Q: What is the target, and where does the binder sit?

A: It is the protein component of ribonuclease P, a tRNA-processing enzyme, from the Patescibacteria group. A nanobody covers a site of loops and helices that mixes hydrophobic side chains with lysines. All structures and outcomes here are computed, and none is measured.

Q: The target sequence is: MLAKNNRLRLKKEYDQVFKKGQRYSSPFFNLVIHHLVDSKNRFGIIISTNISKKATVRNLLKRRIRAIIKKHLSEFKDGFDIVIIAKISSVLLSYSELEQELVSLFYKSHILKNKE

The starting nanobody is: QVKLEESGGGLVQAGRSLRLSCAASEHEVILAYMGWFRQAPGKERESVAVIADDEGDTSYADSVKGRFTISRDNAKKTLYLQMNSLKPEDTAVYYCAARETGGRAIQSWGQGTQVTVSS

The predicted pose of the binder on its target:
């Protein structure tokens, strides 16, 4: 599970990301990224009822996204607040495709370390 | 292996309607989700609508809410998109996608079906 100090928790933290952050998108997710100085990465995950009326569906998707973030945590640059917003099509992804789509979006947004 | 085939596109005037269909080739597989995507020239592919196998769980992109209706006929393994009050902004190639129960996705971004809305 993703550690608590790597999670966005407060409304004001989310509001700062939405106000100041850069936006990236794919057919399955929107990503909003706000660069902070000298902080650990913090992740927020938004899965609205528009994605599914079933809480079990939304909770499973959220749990899978957190697992993917945890798996790749050492690959991120430091100092970002990151909000991941599911689009309606995200339920069409298997776990491996979800991972591929999220990692591709993280790469596109320049928050992954360069490999050297 | 399940294959998806889109049809029903065409050239229509703004304000008119069009109905798209997507037929699934493999009928013994239960498709937990089906959905429509579209891609306009020079733009990224975007999601349009998604429907679960219990037809009552539907989701729409904000840009199409109230104008488009997704439906499916589970007996015929066919997905539909009723597009009313069409706008020039709806001009795109439309693609369908599906996900099997048990997690295997069917995301053949095949030929699609072209919808062109003239003003």
């Amino acid at each position: 599970m993703l550690a608590k100090n790597n999670r966005l928790r407060l409304k004001k933290e989310y509001d700062q990301v939405f106000k100041k952050g850069q936006r990236y998108s794919s057919p399955f997710f929107n990503l909003v990224i706000h660069h902070l100085v000298d902080s650990k990465n913090r992740f927020g995950i938004i899965i609205s009822t528009n994605i599914s009326k079933k809480a079990t569906v939304r909770n499973l998707l959220k749990r899978r996204i957190r697992a993917i973030i945890k798996k790749h945590l050492s690959e991120f640059k430091d100092g970002f607040d990151i909000v991941i917003i599911a689009k309606i099509s995200s339920v069409l992804l298997s776990y491996s495709e979800l991972e591929q789509e999220l990692v591709s979006l993280f790469y596109k947004s320049h928050i992954l370390k360069n490999k050297e | 292996q399940v294959k998806l085939e889109e049809s029903g596109g065409g050239l229509v005037q703004a304000g008119r309607s069009l109905r798209l269909s997507c037929a699934a080739s493999e009928h013994e597989v239960i498709l937990a989700y089906m959905g429509w995507f579209r891609q306009a020239p020079g733009k990224e592919r975007e999601s349009v609508a998604v429907i679960a196998d219990d037809e009552g769980d539907t989701s729409y992109a904000d840009s199409v809410k109230g104008r488009f209706t997704i439906s499916r006929d589970n007996a015929k393994k066919t997905l539909y998109l009723q597009m009313n009050s069409l706008k020039p902004e709806d001009t795109a190639v439309y693609y369908c996608a599906a996900r099997e129960t048990g997690g295997r996705a069917i995301q053949s971004w095949g030929q699609g079906t072209q919808v062109t809305v003239s003003s």

How are they numbered?

A: Sequentially along each chain, without an antibody numbering scheme. Substitutions always refer to the binder, and each mutant is compared with the working design, the best so far.

Q: What do Y33F and G103A do? Tyr33 in CDR1 rests on target Val91, and Gly103 in CDR3 grazes target Ser94.

A: The calculation strongly disfavors them. No reliable pose emerges, so either the lost hydroxyl or the stiffer loop could be responsible.

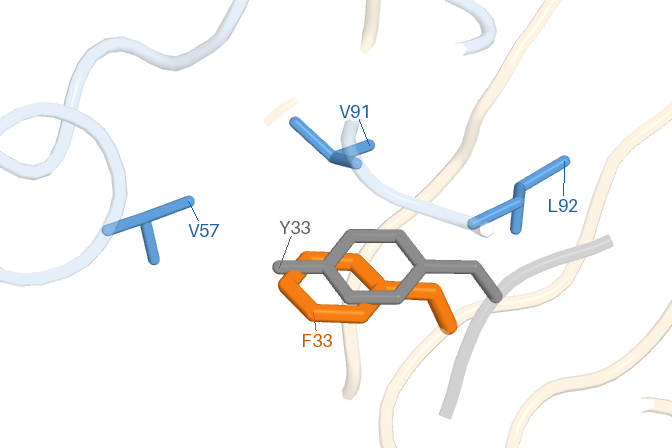
Y33F near target Val57, Val91 and Leu92, with the old side chain gray, the new orange and target residues blue. These views use one predicted model apiece and draw its polar contacts as dashes; a bond that most other predictions lack is treated as absent in the text.

Q: And A98D with R99Y? Ala98 skims target Leu92, while Arg99 lies on target Leu92 and Leu93, near the like-charged Arg64.

A: This mutant comes out far behind in the prediction, with no dependable pose. A carboxylate and a rigid ring may fit poorly beside the leucines.

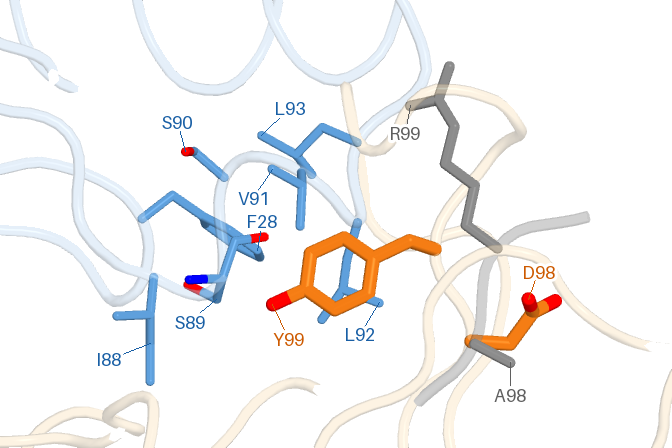
A98D and R99Y overlaid on the earlier pose, near target Val91, Leu92 and Leu93.

Q: What about Y33H and D54N? Tyr33 touches target Val91, and Asp54 in CDR2 forms a salt bridge with target Lys54.

A: The mutant is expected to be a weaker binder. His33 still meets the valine, but neutral Asn54 gives up the salt bridge, a plausible cost.

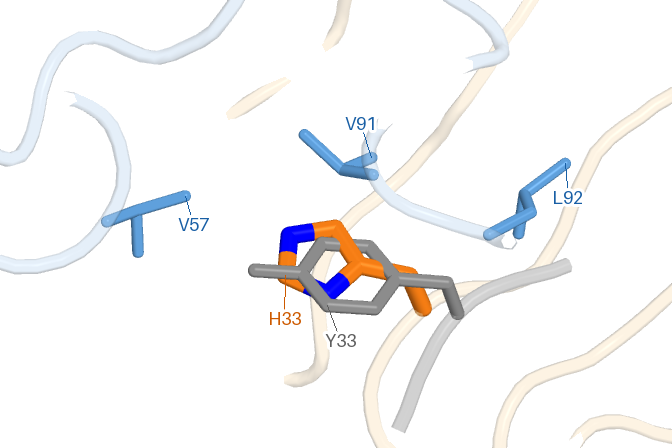
Y33H near target Val57, Val91 and Leu92.

Q: How do G35Q, A97Y and Q107R fare? Gly35 and Ala97 brush target Leu92, and Gln107 brushes target Phe28 and Leu93.

A: They are predicted to be strongly deleterious, leaving the pose uncertain. All three add bulk, so crowding is possible.

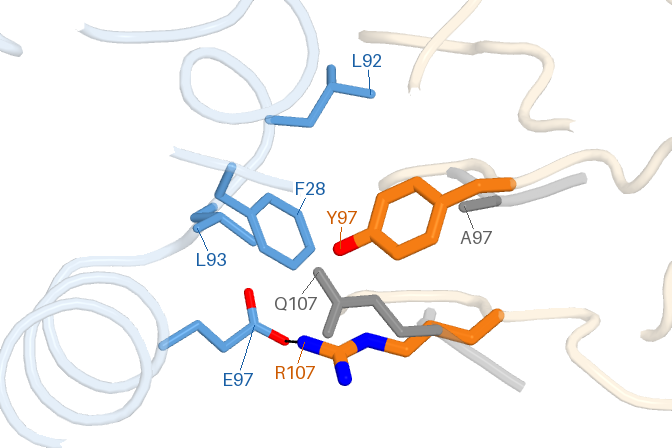
A97Y and Q107R near target Phe28, Leu92, Leu93 and Glu97.

Q: And G35A with A105G? Both original residues lightly touch target Leu92, and Ala105 also skims target Ser94 and Glu97.

A: The pair is favored by the calculation and enters the working design. Binder Ala35, Tyr33 and Val50 now pack against target Leu92, though binder Phe37 lets go of it. The added methyl probably improves the fit around that leucine, but Gly105 may contribute.

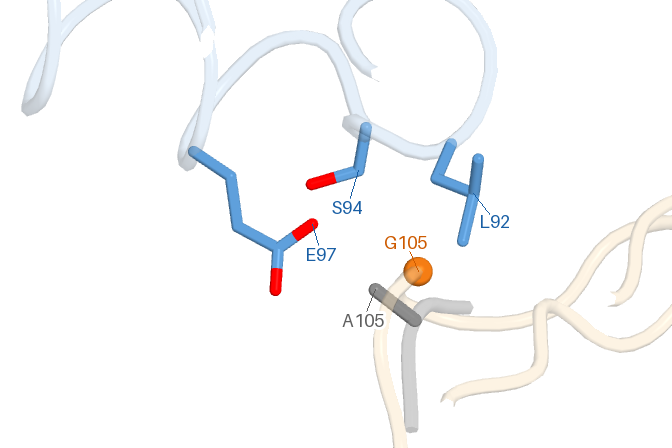
A105G near target Leu92, Ser94 and Glu97.

Q: What of Y33I and D54K? Tyr33 now covers target Val91 and Leu92, and Asp54 pairs with target Lys54.

A: These come out behind in the prediction. Ile33 keeps both contacts, but the salt bridge and hydrogen bonds to target Lys53 disappear. A lysine is probably unwelcome beside two target lysines.

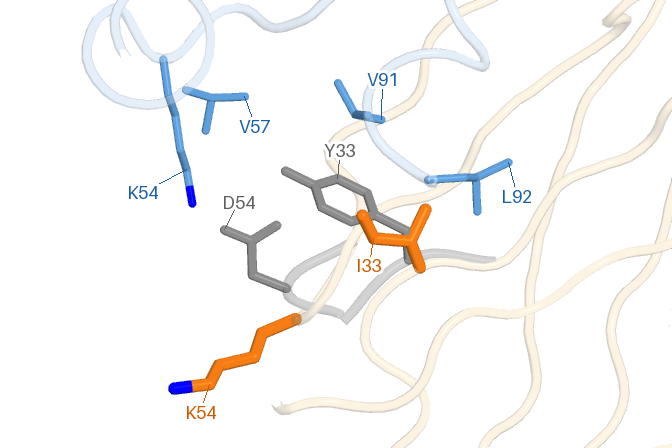
Y33I and D54K near target Lys54, Val91 and Leu92.

Q: What happens with S59V and R99W? Ser59 hydrogen-bonds to the backbone of target Asn50 and Ile51 and touches Ile88. Arg99 bonds to the target's Val91 backbone and rests on Leu92.

A: A much weaker binder is expected, without a trustworthy pose. Valine lacks serine's hydroxyl, and tryptophan may be too large.

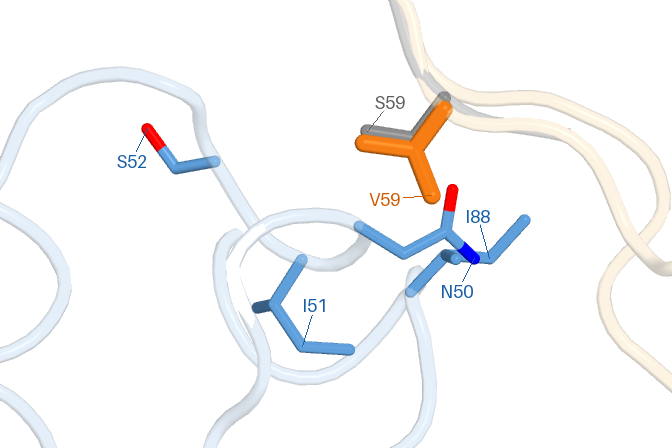
S59V overlaid on the earlier pose, near target Asn50, Ile51 and Ile88.

Q: And G56W with G105R? The Gly56 backbone bonds to target Lys53, and Gly105 grazes target Leu92, Ser94 and Glu97.

A: Together they are predicted to be neutral, so the working design stays. Trp56 lies against target Lys53 and Arg105 against target Glu97, but binder Arg104 loses a backbone bond to target Ser94. Gains and losses may cancel.

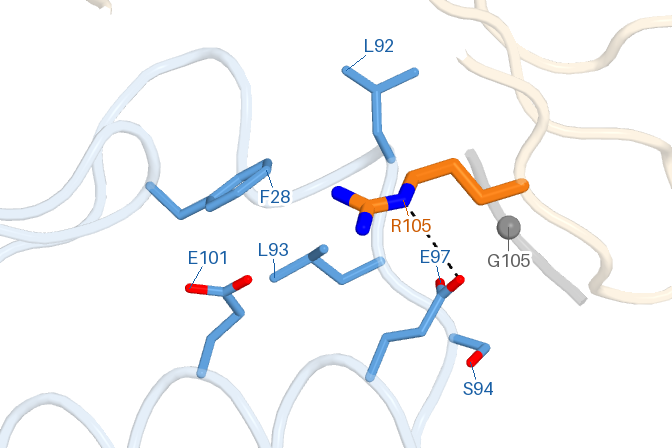
G105R near target Leu92, Ser94 and Glu97.

Q: What about E55G and R104E? Glu55 has no lasting contact, and Arg104 makes that bond to target Ser94.

A: The calculation disfavors this mutant. Gly55 makes no contact either, while Glu104 loses the bond and brushes target Glu97, where like charges may repel.

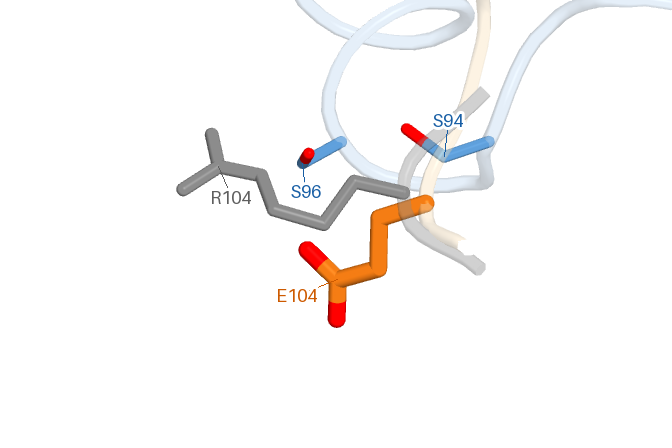
R104E near target Ser94 and Ser96.

Q: How do D57S and R99G do? Asp57 hydrogen-bonds to target Ser52 and the Lys53 backbone, while Arg99 contacts target Val91 and Leu92.

A: They are predicted to be deleterious. Neither new residue holds on to the target, and binder Gly56 and Arg104 lose their backbone bonds, suggesting that both loops loosen.

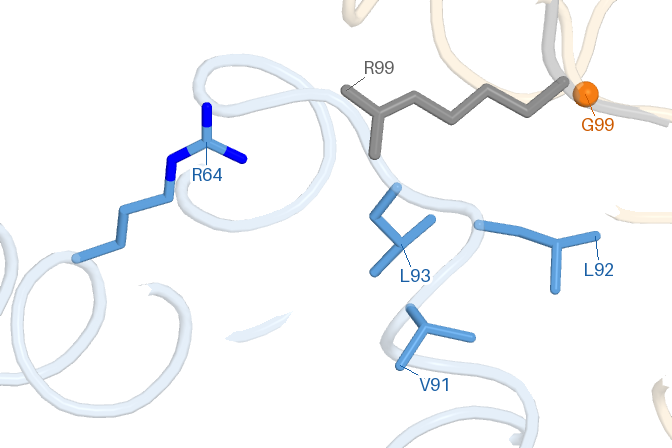
R99G near target Arg64, Val91, Leu92 and Leu93.

Q: And D57S with D54E? The two aspartates engage target Ser52, Lys53 and Lys54.

A: This mutant comes out behind in the prediction. Glu54 preserves the salt bridge, but Ser57 again loses its partners, making it the likelier cause.

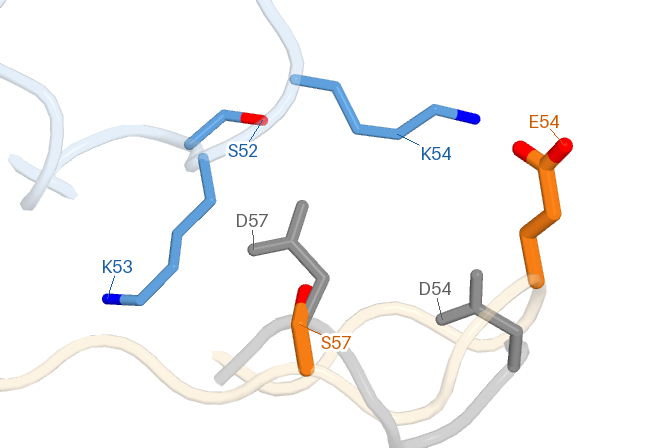
D54E and D57S near target Ser52, Lys53 and Lys54.

Q: What do G56S, R99A and Q107G do? Gly56 bonds to target Lys53, Arg99 contacts target Val91 and Leu92 near Arg64, and Gln107 has no stable partner.

A: The mutant is expected to be a stronger binder and becomes the working design. Ala99 still touches target Leu92, and binder Ser47 gains hydrogen bonds to target Pro27 and Ser89. Ser56 only grazes the target, and Gly107 stays clear. Alanine may relieve repulsion from target Arg64 while keeping packing that glycine lacks, though no substitution is isolated.

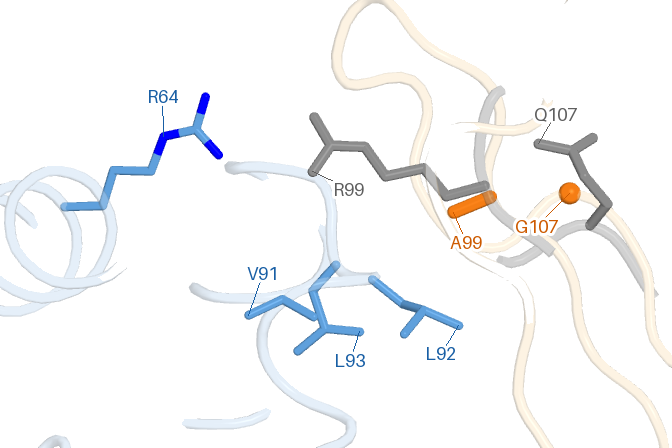
R99A and Q107G near target Arg64, Val91, Leu92 and Leu93.

Q: What about Y33G, D57Q and G105N? Tyr33 covers target Val91 and Leu92, Asp57 now only skims target Ser52 to Lys54, and Gly105 lightly touches target Leu92 to Ser94 and Glu97.

A: The prediction puts them far behind, with no reliable pose. Removing the ring probably exposes the hydrophobic patch, but the other substitutions may also matter.

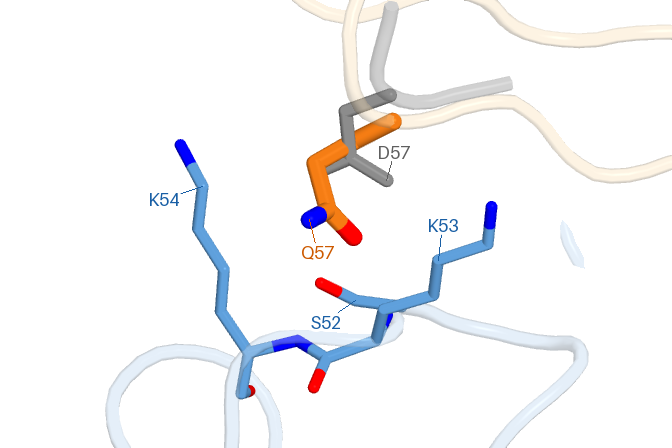
D57Q overlaid on the earlier pose, near target Ser52, Lys53 and Lys54.

Q: And I30E with D53L? Neither Ile30 nor Asp53 has a steady contact.

A: The pair is predicted to be beneficial and is carried forward. Neither new residue engages the target. Binder Trp109 gains packing on target Phe28, and binder Lys65 loses a bond to target Asn50, but the contacts leave the improvement unexplained.

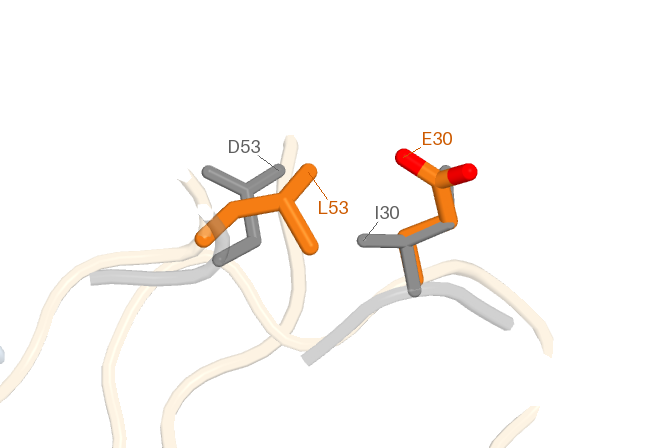
I30E and D53L, with no target residue close enough to draw.

Q: How do S59N and G105I fare? Ser59 bonds to the target's Asn50 and Ile51 backbone, and Gly105 skims the target's Leu92 region.

A: A weaker binder is expected. Asn59 keeps only the Ile51 bond. Ile105 reaches target Phe28, Leu92 and Glu97, but binder Ile106 loses those same contacts, so it seems merely to displace its neighbor.

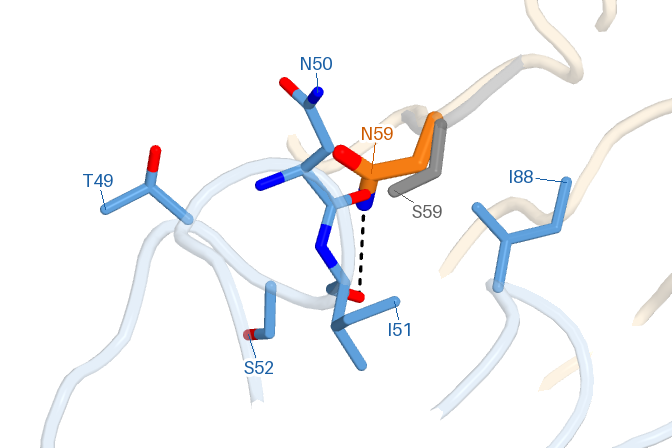
S59N near target Asn50, Ile51 and Ile88.

Q: What of Y33F, A35G and I106S? All three original residues pack on target Leu92. Tyr33 also covers target Val91, and Ile106 meets target Phe28 and Glu97.

A: They are strongly disfavored by the calculation. The pose shifts, all three lose their grip on the leucine, and the salt bridge to target Lys54 breaks. Thinning this hydrophobic cluster probably unseats the binder.

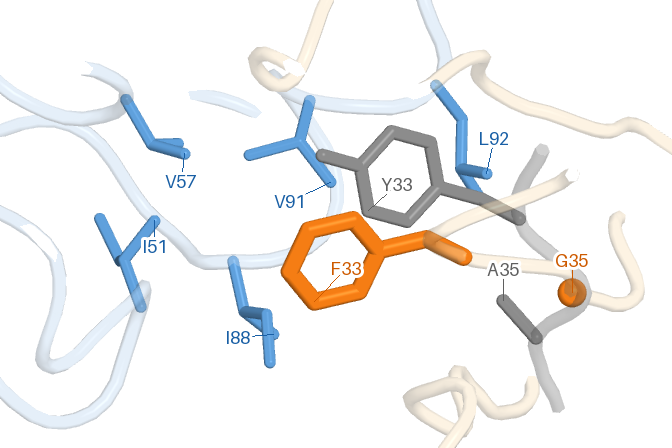
Y33F and A35G near target Ile88, Val91 and Leu92.

Q: And G103S with R104E? Gly103 and Arg104 each just brush target Ser94.

A: These come out far behind in the prediction. Ser103 grazes target Arg64 and Ser94, Glu104 approaches target Glu97, and binder Trp109 leaves target Phe28. Repulsion may contribute, and since both mutants replacing Gly103 fare badly, its flexibility may matter.

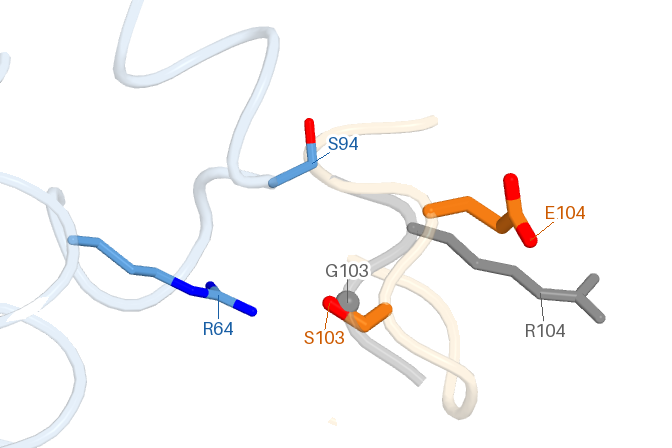
G103S and R104E near target Arg64 and Ser94.

Q: What about A97I and A99L? Ala97 skims target Leu92, and Ala99 packs against it.

A: The mutant is expected to be a much weaker binder. Both larger residues touch the leucine, but binder Val50 loses it and binder Trp109 loses target Phe28. The extra bulk probably disturbs an already close fit.

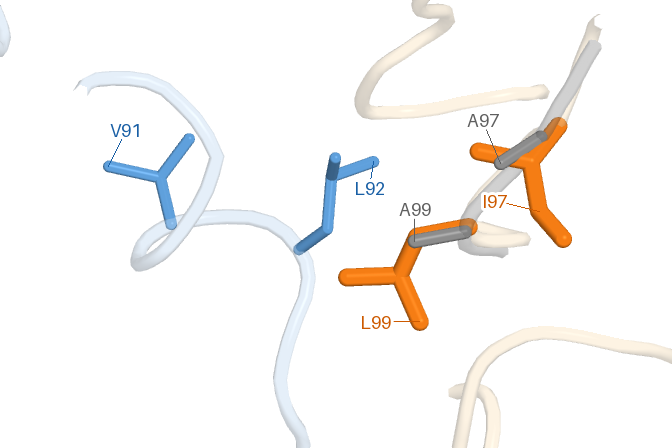
A97I and A99L near target Val91 and Leu92.

Q: Which design is best overall?

A: The one carrying I30E, G35A, D53L, G56S, R99A, A105G and Q107G. It comes out far ahead of the start in the prediction, with a confidently modelled interface.

Its sequence is: QVKLEESGGGLVQAGRSLRLSCAASEHEVELAYMAWFRQAPGKERESVAVIALDESDTSYADSVKGRFTISRDNAKKTLYLQMNSLKPEDTAVYYCAAAETGGRGIGSWGQGTQVTVSS

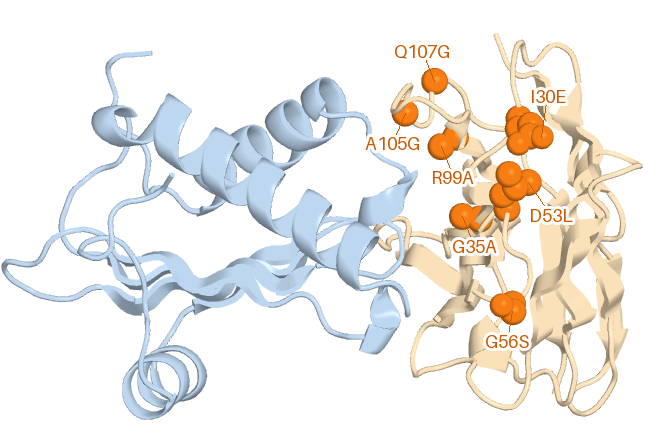
The final complex, with the target pale blue, the binder pale orange and side chains that differ from the start as orange spheres.

Q: What does this target want from a binder?

A: The predictions favor a snug hydrophobic fit around target Leu92, with tyrosine at binder position 33, alanine at 35 and 99, valine at 50 and isoleucine at 106. Binder Phe37, Ile106 and Trp109 cover target Phe28, while Ser47, Val50 and Ser59 meet target Ile88.

Around that core, they favor acidic binder residues at 54 and 44, facing target Lys54 and Lys108, and serines at 47 and 59 that hydrogen-bond to the target backbone. Binder Asp57 and Gly103 also seem worth keeping.

They disfavor mutants that add bulk at binder positions 97 to 99, remove the charge at 54, put glutamate at 104 or replace Tyr33. Because substitutions always come in groups, each preference is an inference.